Designing a nanobody against a glutaredoxin domain-containing protein

A lone histidine, able both to stack against side chains and to form hydrogen bonds, sits on a helix of our target, a glutaredoxin domain-containing protein from a Chitinophagaceae bacterium. Hydrophobic side chains and charged loops lie nearby. The binder is a nanobody of 112 residues.

Target sequence: MQIEDPSDKSFTIYSKTNCKYCVLVKGLLDEHKIPFIEINCDEYLSQDKQYFLNFIKEKAGREYKTFPMVFCDGKFVGGFLETERLIMDFDEKVEF

Starting design: EVQLVESGGGLVQAGGSLRLSCVASGITISGRLLAWYRQPPGNERDWVATIFRHSILYADSVKGRFTVSRDNAKNTLYLQMNSLEPEDTATYYCWDETLKIWGQGTLVTVSS

Computed backbone of the complex, before any changes:
Amino acid sequence: MQIEDPSDKSFTIYSKTNCKYCVLVKGLLDEHKIPFIEINCDEYLSQDKQYFLNFIKEKAGREYKTFPMVFCDGKFVGGFLETERLIMDFDEKVEF
Amino acid sequence: EVQLVESGGGLVQAGGSLRLSCVASGITISGRLLAWYRQPPGNERDWVATIFRHSILYADSVKGRFTVSRDNAKNTLYLQMNSLEPEDTATYYCWDETLKIWGQGTLVTVSS
Repeated sequence: MQIEDPSDKSFTIYSKTNCKYCVLVKGLLDEHKIPFIEINCDEYLSQDKQYFLNFIKEKAGREYKTFPMVFCDGKFVGGFLETERLIMDFDEKVEF
Repeated sequence: EVQLVESGGGLVQAGGSLRLSCVASGITISGRLLAWYRQPPGNERDWVATIFRHSILYADSVKGRFTVSRDNAKNTLYLQMNSLEPEDTATYYCWDETLKIWGQGTLVTVSS
């Protein structure tokens, strides 16, 4: 089973069917005009769920078993809340 | 004080090119969620393009003709406009999505 790697240059969302937060994170990125690649994992999960989870663990650098699994520029972000924080997070204005 | 200041607008003939600049002060633009909008005379502001880190999305009407880039050393966002058409005539604005601030705008007029 060959699983697609996260993109080095955009968001990659590993999703599955019947996943509320997968829908919400895609909607979040669409709302802010941020392109992404979606990888639906239904077939991976049905073929070998543990192999898929080990793949995510390797790419994320830790165990992560909940959908969506979101990456940005090849680096693990997390789920919906972490994605929202990343895109809305900014350097605080420097007060001089 | 955070400010976005656009420049580079002007009069250009159809088919020509123009590069707009948006210089930021009070924030570092590296990686930020920024956008270009434009307001044709007598119309609402229309979205042109958004950049977040290295990801860029363009409105269909400008795709292939306009290119966004970011120069972190100059703290500047650029909009390269090629193959300009009279329909591109507008005041162009730089927008910071997280701070909800606009620049003052720069006028682009494309003549036939």

All structures and effects on binding described here are computed predictions, not laboratory measurements. Numbering is sequential along each chain, and CDR1 to CDR3 are the nanobody's binding loops. Each variant edits the binder and is compared with the working design, the best one so far.

1. Problem: State whether lysine in place of Thr28 (CDR1), with valine in place of Thr98 (CDR3), is favourable or unfavourable for binding. Solution: Favourable, by prediction. Lys28 reaches target Val94, where threonine had no steady partner. Val98 keeps target Met88 but loses Phe90. Either edit could be responsible, and both enter the working design.

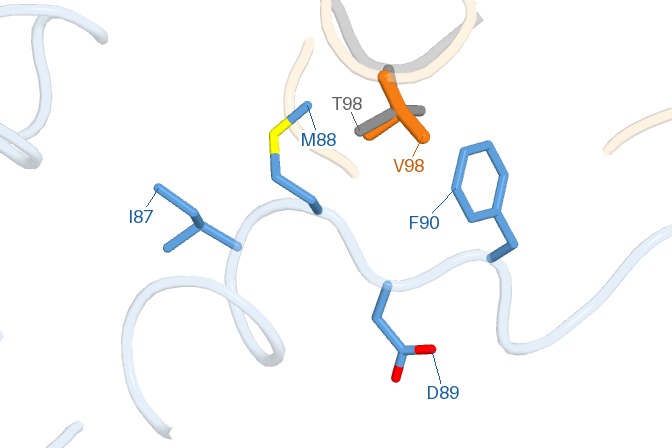
Valine in place of Thr98 near target Met88 and Phe90, with the old side chain gray, the new one orange and target residues blue. These views use one predicted model apiece and draw its polar contacts as dashes; the description keeps to bonds found in a majority of the models.

2. Problem: Is binding preserved with leucine in place of Gly26 (CDR1) and tryptophan in place of Val98? Solution: No, predicted binding is greatly reduced. Gly26 grazed target Lys93 and Val98 rested on target Met88, but the variant cannot be placed confidently. Tryptophan may be too bulky here, though its effect is not isolated.

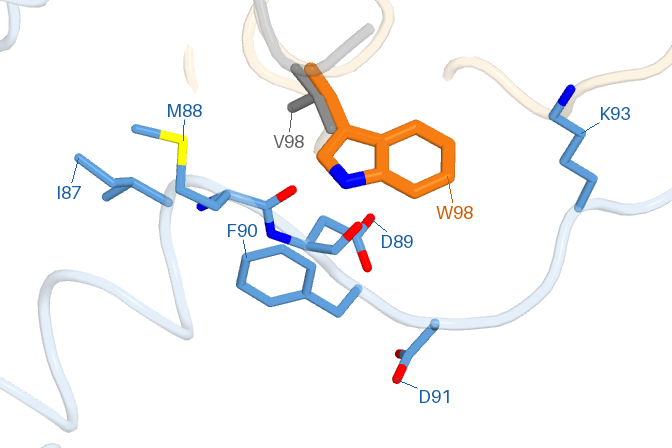
Tryptophan in place of Val98, near target Ile87, Met88 and Phe90.

3. Problem: A variant with isoleucine in place of Thr50 and serine in place of Phe52, both in CDR2, binds about as well as the working design. True or false? Solution: False; it is predicted to bind far worse. Thr50 lay against target Lys33, and Phe52 against target Phe11, Ile34, Leu86 and Ile87. The binder now sits differently: Ile50 meets target Lys20 and Tyr21, while Ser52 touches target Phe80 and hydrogen-bonds to Glu84. Losing the aromatic ring plausibly removes a hydrophobic anchor.

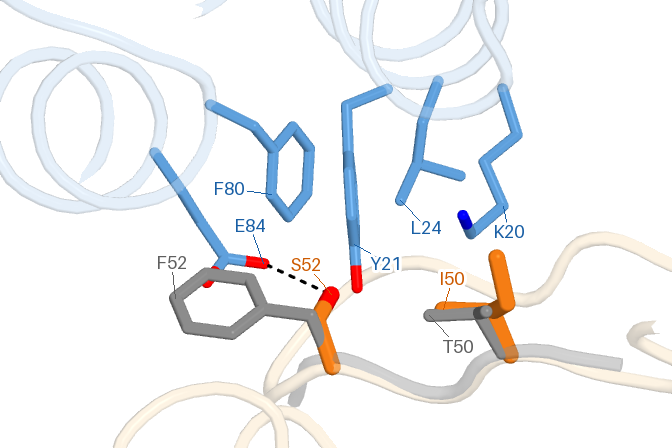
Serine in place of Phe52 and isoleucine in place of Thr50, with the old binder laid onto the new pose near target Lys20, Tyr21, Phe80 and Glu84.

4. Problem: Does the binder hold more tightly or more loosely with threonine in place of Lys28 and glutamine in place of Ser55 (CDR2)? Solution: Far more loosely, as modelled. Position 28 loses target Val94. Gln55 touches target Ser10 and Pro35 but lacks serine's hydrogen bond to the target's Lys9 backbone, and binder Arg53 leaves target Leu86. A short side chain may fit this loop better.

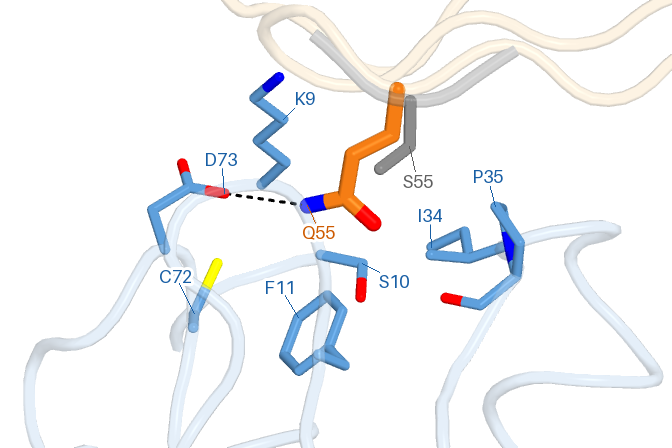
Glutamine in place of Ser55, near target Lys9, Ser10 and Pro35.

5. Problem: Would a variant with isoleucine in place of Leu33 (CDR1) and serine in place of Thr50 bind less well? Solution: Yes, it is expected to. Ile33 keeps target His32 and Ile34 and adds Ile87, while the smaller Ser50 only skims target Lys33. Binder His54 gains contact with target Lys9, but Ser55 loses its hydrogen bond there. The added packing apparently cannot repay the losses.

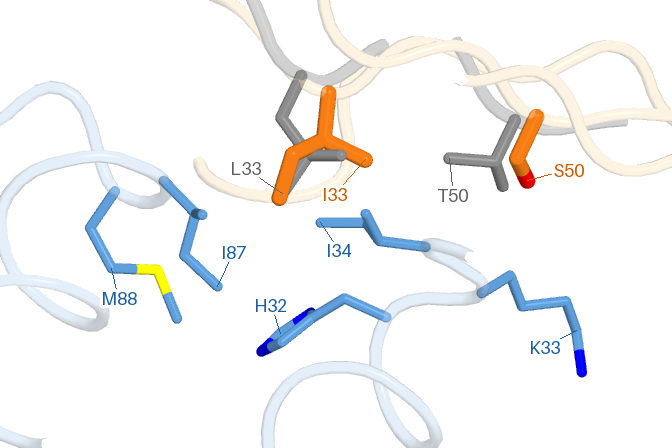
Isoleucine in place of Leu33 and serine in place of Thr50, near target His32, Lys33, Ile34 and Ile87.

6. Problem: Is threonine in place of Ile27 (CDR1), with glutamate in place of Leu99 (CDR3), favourable or unfavourable? Solution: Neither; the prediction looks neutral. Position 27 brushes target Glu92 and Lys93 either way. Glu99 forms a salt bridge with target Lys93 where leucine had no steady contact, perhaps gaining little because water competes for the charges. Neither edit is kept.

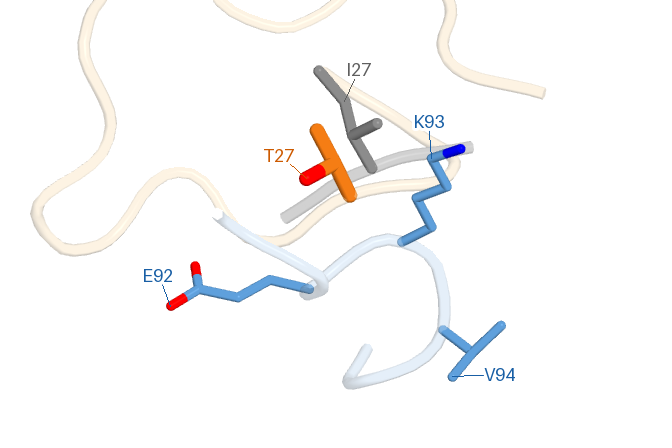
Threonine in place of Ile27, near target Glu92, Lys93 and Val94.

7. Problem: Is binding preserved with arginine in place of Lys28 and aspartate in place of Glu97 (CDR3)? Solution: Preserved and improved, in the prediction. Arg28 gives up target Val94 and merely grazes Phe90. The shorter Asp97 keeps the hydrogen bond to target His32 without glutamate's packing against it. These contacts do not explain the gain. Both edits join the working design.

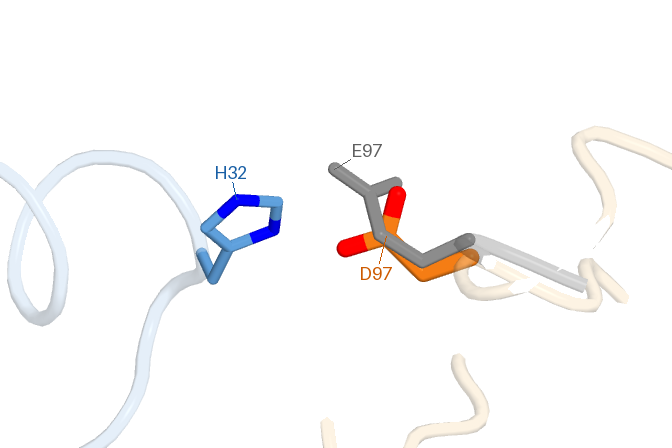
Aspartate in place of Glu97, beside target His32.

8. Problem: Threonine in place of Arg32 (CDR1), with glutamine in place of Thr50, leaves binding about equal. True or false? Solution: False; computed binding is far worse. Arg32 lay against target Phe90 and Thr50 against target Lys33, and now no reliable arrangement emerges. Threonine may be too short to reach the ring, or glutamine too long for its space.

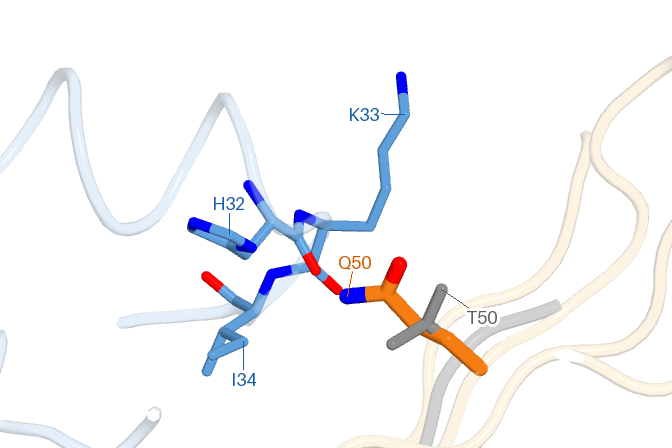
Glutamine in place of Thr50, with the variant laid onto the earlier design's pose near target His32, Lys33 and Ile34.

9. Problem: Is binding tighter or looser with tryptophan in place of Ile56 (CDR2) and isoleucine in place of Leu99? Solution: Neither; it is predicted to be about the same. Position 56 hardly reaches target Pro35 with either side chain, and Ile99 drops leucine's contact with target Glu92. Both positions seem peripheral, and the working design stays as it is.

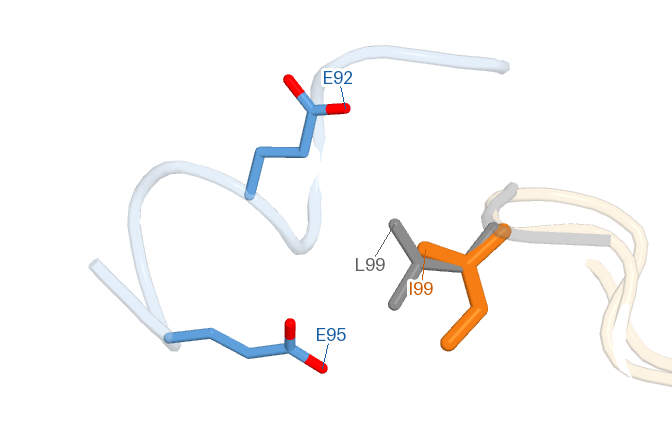
Isoleucine in place of Leu99, near target Glu92 and Glu95.

10. Problem: Would a variant with glutamate in place of Gly26 and asparagine in place of Arg53 (CDR2) bind less well? Solution: Yes, less well in the model. Position 26 still only skims the target's tail. Arg53 leaned on target Cys72 and Leu86 and formed a salt bridge with Asp73, whereas Asn53 offers just a hydrogen bond to that aspartate. Lost reach and charge are a likely cause.

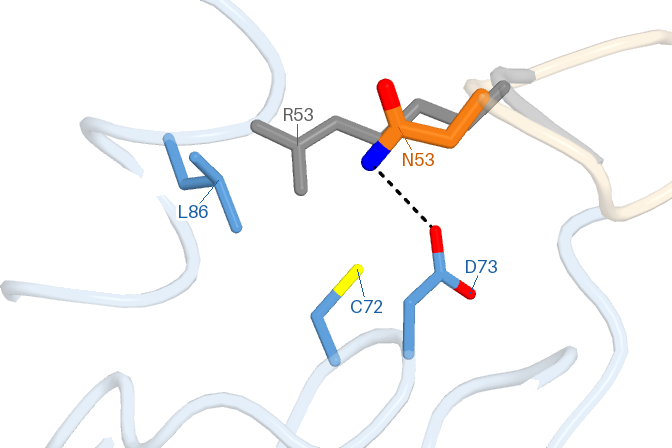
Asparagine in place of Arg53, near target Cys72, Asp73 and Leu86.

11. Problem: State whether glutamine in place of Ser55, with serine in place of Val98, is favourable or unfavourable. Solution: Strongly unfavourable, by prediction. Gln55 hydrogen-bonds to the target backbone at Phe11 instead of Lys9, the binder shifts, and its Arg53 loses target Leu86. Ser98, like valine, lightly touches target Ile87 and Met88. The longer glutamine may push CDR2 out of position.

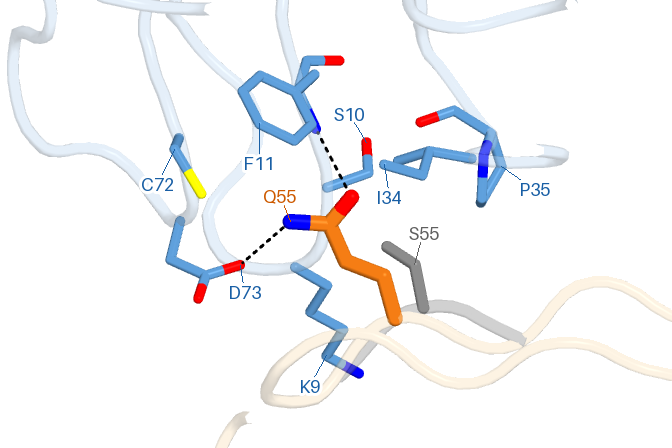
Glutamine in place of Ser55, near target Lys9, Phe11 and Pro35.

12. Problem: Is binding preserved with glutamate in place of Asp97 and serine in place of Val98? Solution: No, modelled binding falls sharply. Glu97 keeps the hydrogen bond to target His32 and adds packing there and on Met88, while Ser98 settles against target Met88 and Phe90. These local gains do not explain the fall, but binder Arg53 loses its salt bridge to target Asp73, which may matter more.

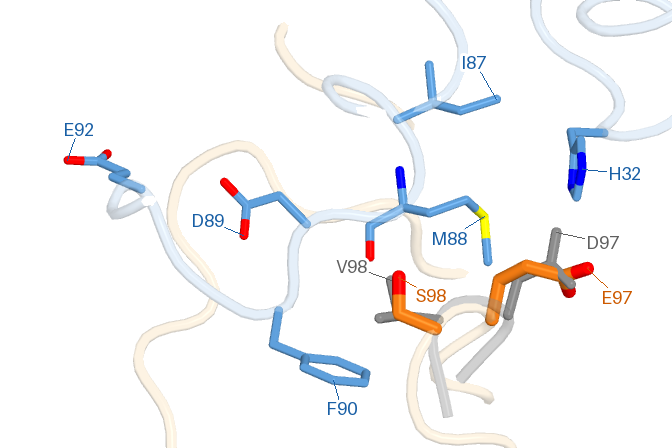
Serine in place of Val98 and glutamate in place of Asp97, near target His32, Met88 and Phe90.

13. Problem: Aspartate in place of Gly31 (CDR1), with phenylalanine in place of Leu99, leaves binding about equal. True or false? Solution: False; the variant is predicted to bind worse. Position 31 loses its faint touch on target Phe90, and position 99 its contact with target Glu92. Binder Arg32 also comes off Phe90, suggesting that replacing the flexible glycine disturbs its neighbour.

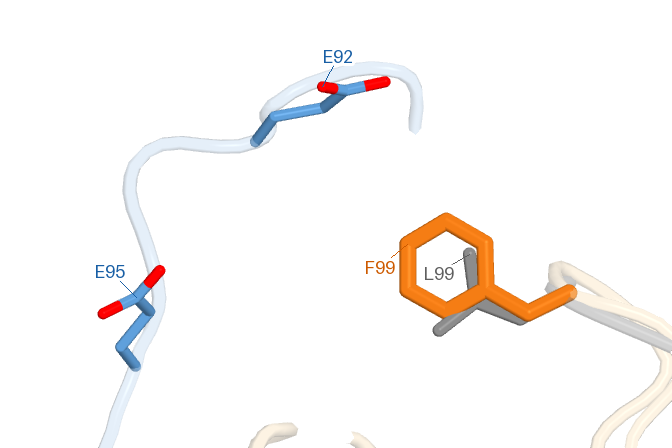
Phenylalanine in place of Leu99, near target Glu92 and Glu95.

14. Problem: Does the binder hold more tightly or more loosely with glutamine in place of Arg53 and asparagine in place of Asp97? Solution: Much more loosely, as computed. Gln53 retains target Cys72 but loses Leu86 and the Asp73 salt bridge, while Asn97 still hydrogen-bonds to target His32. The contacts point toward position 53, although both edits remove a charge.

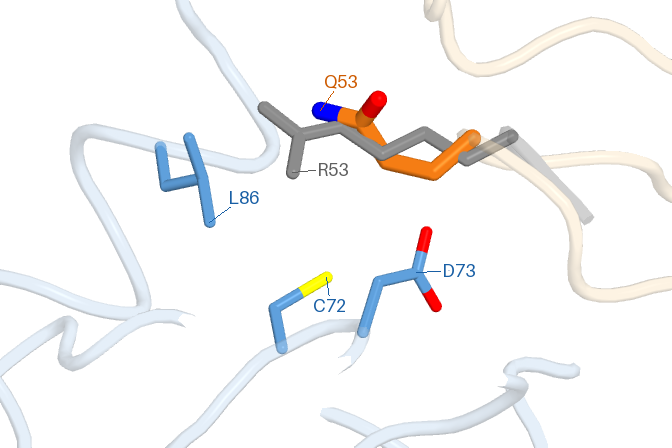
Glutamine in place of Arg53, near target Cys72, Asp73 and Leu86.

15. Problem: Would a variant with phenylalanine in place of Leu33 and tryptophan in place of Val98 bind less well? Solution: Yes, far less well, by prediction. Leu33 nestled against target His32 and Ile34, and Val98 brushed target Ile87 and Met88. With two large rings the model finds no trustworthy placement, possibly because of crowding.

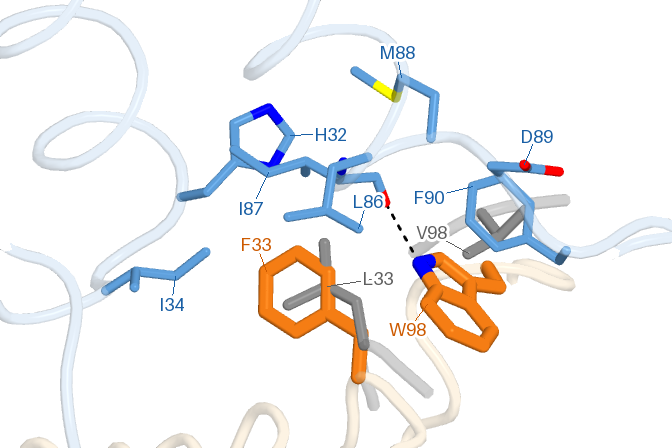
Phenylalanine in place of Leu33 and tryptophan in place of Val98, near target His32, Ile34, Ile87 and Met88.

16. Problem: Is glutamate in place of Ser55, with proline in place of Leu99, favourable or unfavourable? Solution: Very unfavourable for predicted binding. Glu55 trades the backbone hydrogen bond at target Lys9 for one at Phe11 and brings its negative charge near target Asp73. Pro99 loses target Glu92. Extra length at 55, charge repulsion and a stiffened CDR3 could each contribute.

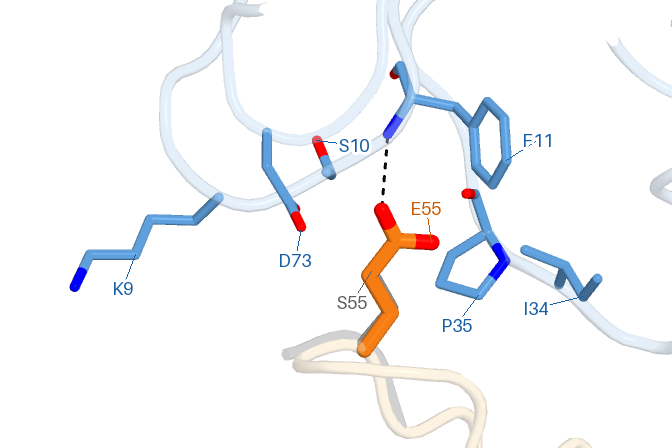
Glutamate in place of Ser55, near target Lys9, Phe11 and Asp73.

17. Problem: A variant with asparagine in place of Gly31 and isoleucine in place of Phe52 roughly matches the working design. True or false? Solution: False; it is expected to bind far worse. Gly31 grazed target Phe90 and Phe52 sat among target Phe11, Ile34 and Ile87, but the variant's placement is uncertain. Hydrophobic character alone may not replace the ring, though losing glycine could also be responsible.

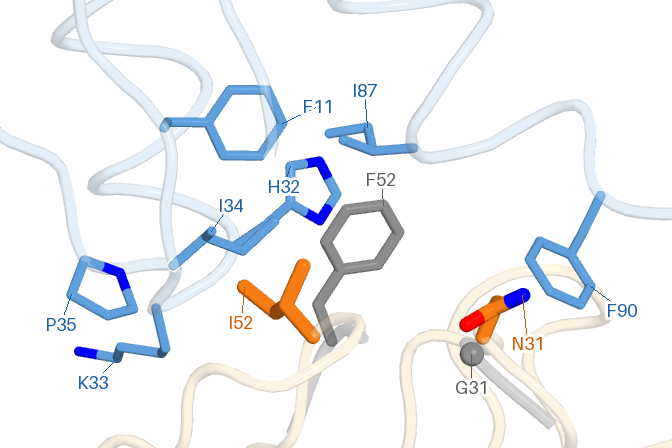
Isoleucine in place of Phe52 and asparagine in place of Gly31, with the variant laid onto the earlier design's pose near target Phe11, Ile34, Ile87 and Phe90.

18. Problem: Is binding tighter or looser with arginine in place of Ser30 (CDR1) and asparagine in place of Arg32? Solution: Far looser, in the model. Position 30 exchanges a faint touch on target Phe90 for others on Asp91 and Glu92, and Asn32 only skims the Phe90 ring that arginine lay against. Binder His54 gains target Lys9 and Asp73, and binder Leu99 gains Phe90. However, binder Arg53 loses target Cys72 and Asp73, and Ser55 its hydrogen bond, so CDR1 edits seem able to unsettle CDR2.

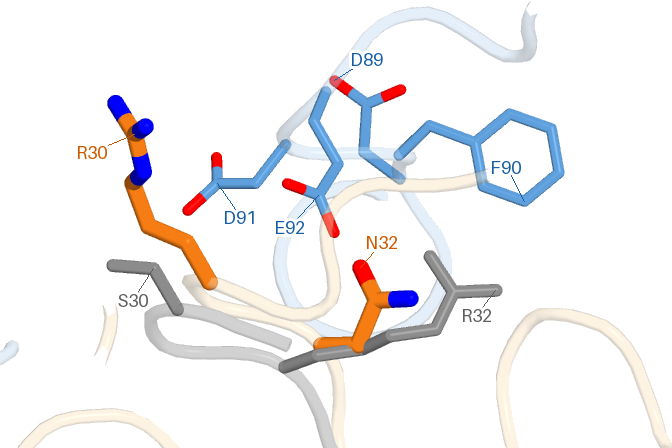
Asparagine in place of Arg32 and arginine in place of Ser30, near target Phe90, Asp91 and Glu92.

19. Problem: Is binding preserved with phenylalanine in place of Gly31 and proline in place of Phe52? Solution: No, predicted binding is greatly reduced, and no dependable complex emerges. Proline probably cannot fill the ring's space among target Phe11, Ile34 and Ile87, while Phe31 adds bulk where glycine just reached target Phe90. Either edit might also distort its loop.

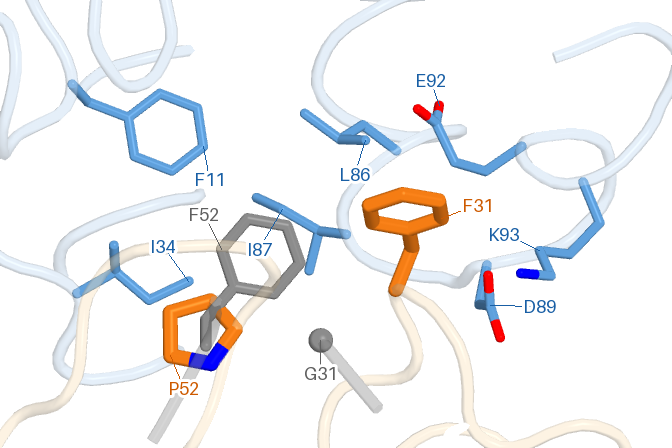
Proline in place of Phe52 and phenylalanine in place of Gly31, near target Phe11, Ile34 and Ile87.

The best design overall is variant 7, carrying arginine in place of Thr28, aspartate in place of Glu97 and valine in place of Thr98. It is predicted to bind far better than the start, with moderate confidence in the modelled interface.

Final design: EVQLVESGGGLVQAGGSLRLSCVASGIRISGRLLAWYRQPPGNERDWVATIFRHSILYADSVKGRFTVSRDNAKNTLYLQMNSLEPEDTATYYCWDDVLKIWGQGTLVTVSS

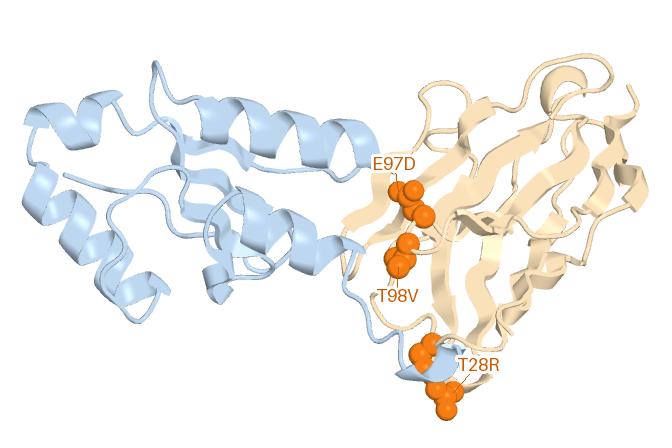
The whole final complex, target pale blue and binder pale orange, with side chains that differ from the start as orange spheres.

What does this target want? Because the edits come in pairs, preferences at single positions are inferences. The predictions favour an interface built around the binder's CDR2: an aromatic Phe52 among target Phe11, Ile34 and Ile87; a long, positive Arg53 reaching target Cys72, Leu86 and Asp73; and a small Ser55 bonding to the target's Lys9 backbone. Binder Thr50, Leu57 and framework Trp47 gather around target Lys33.

Beyond CDR2, they favour binder Leu33 and a hydrogen-bonding Asp97 at target His32, binder Arg32 against target Phe90, glycine at 31 and a compact valine at 98. Arg28 accompanies a gain without an evident contact to explain it, while binder positions 27, 56 and 99 tolerate some change. The predictions argue against removing the ring at 52 or the charge at 53, lengthening 55, shortening 32, and putting tryptophan or serine at 98, even when new contacts appear in exchange.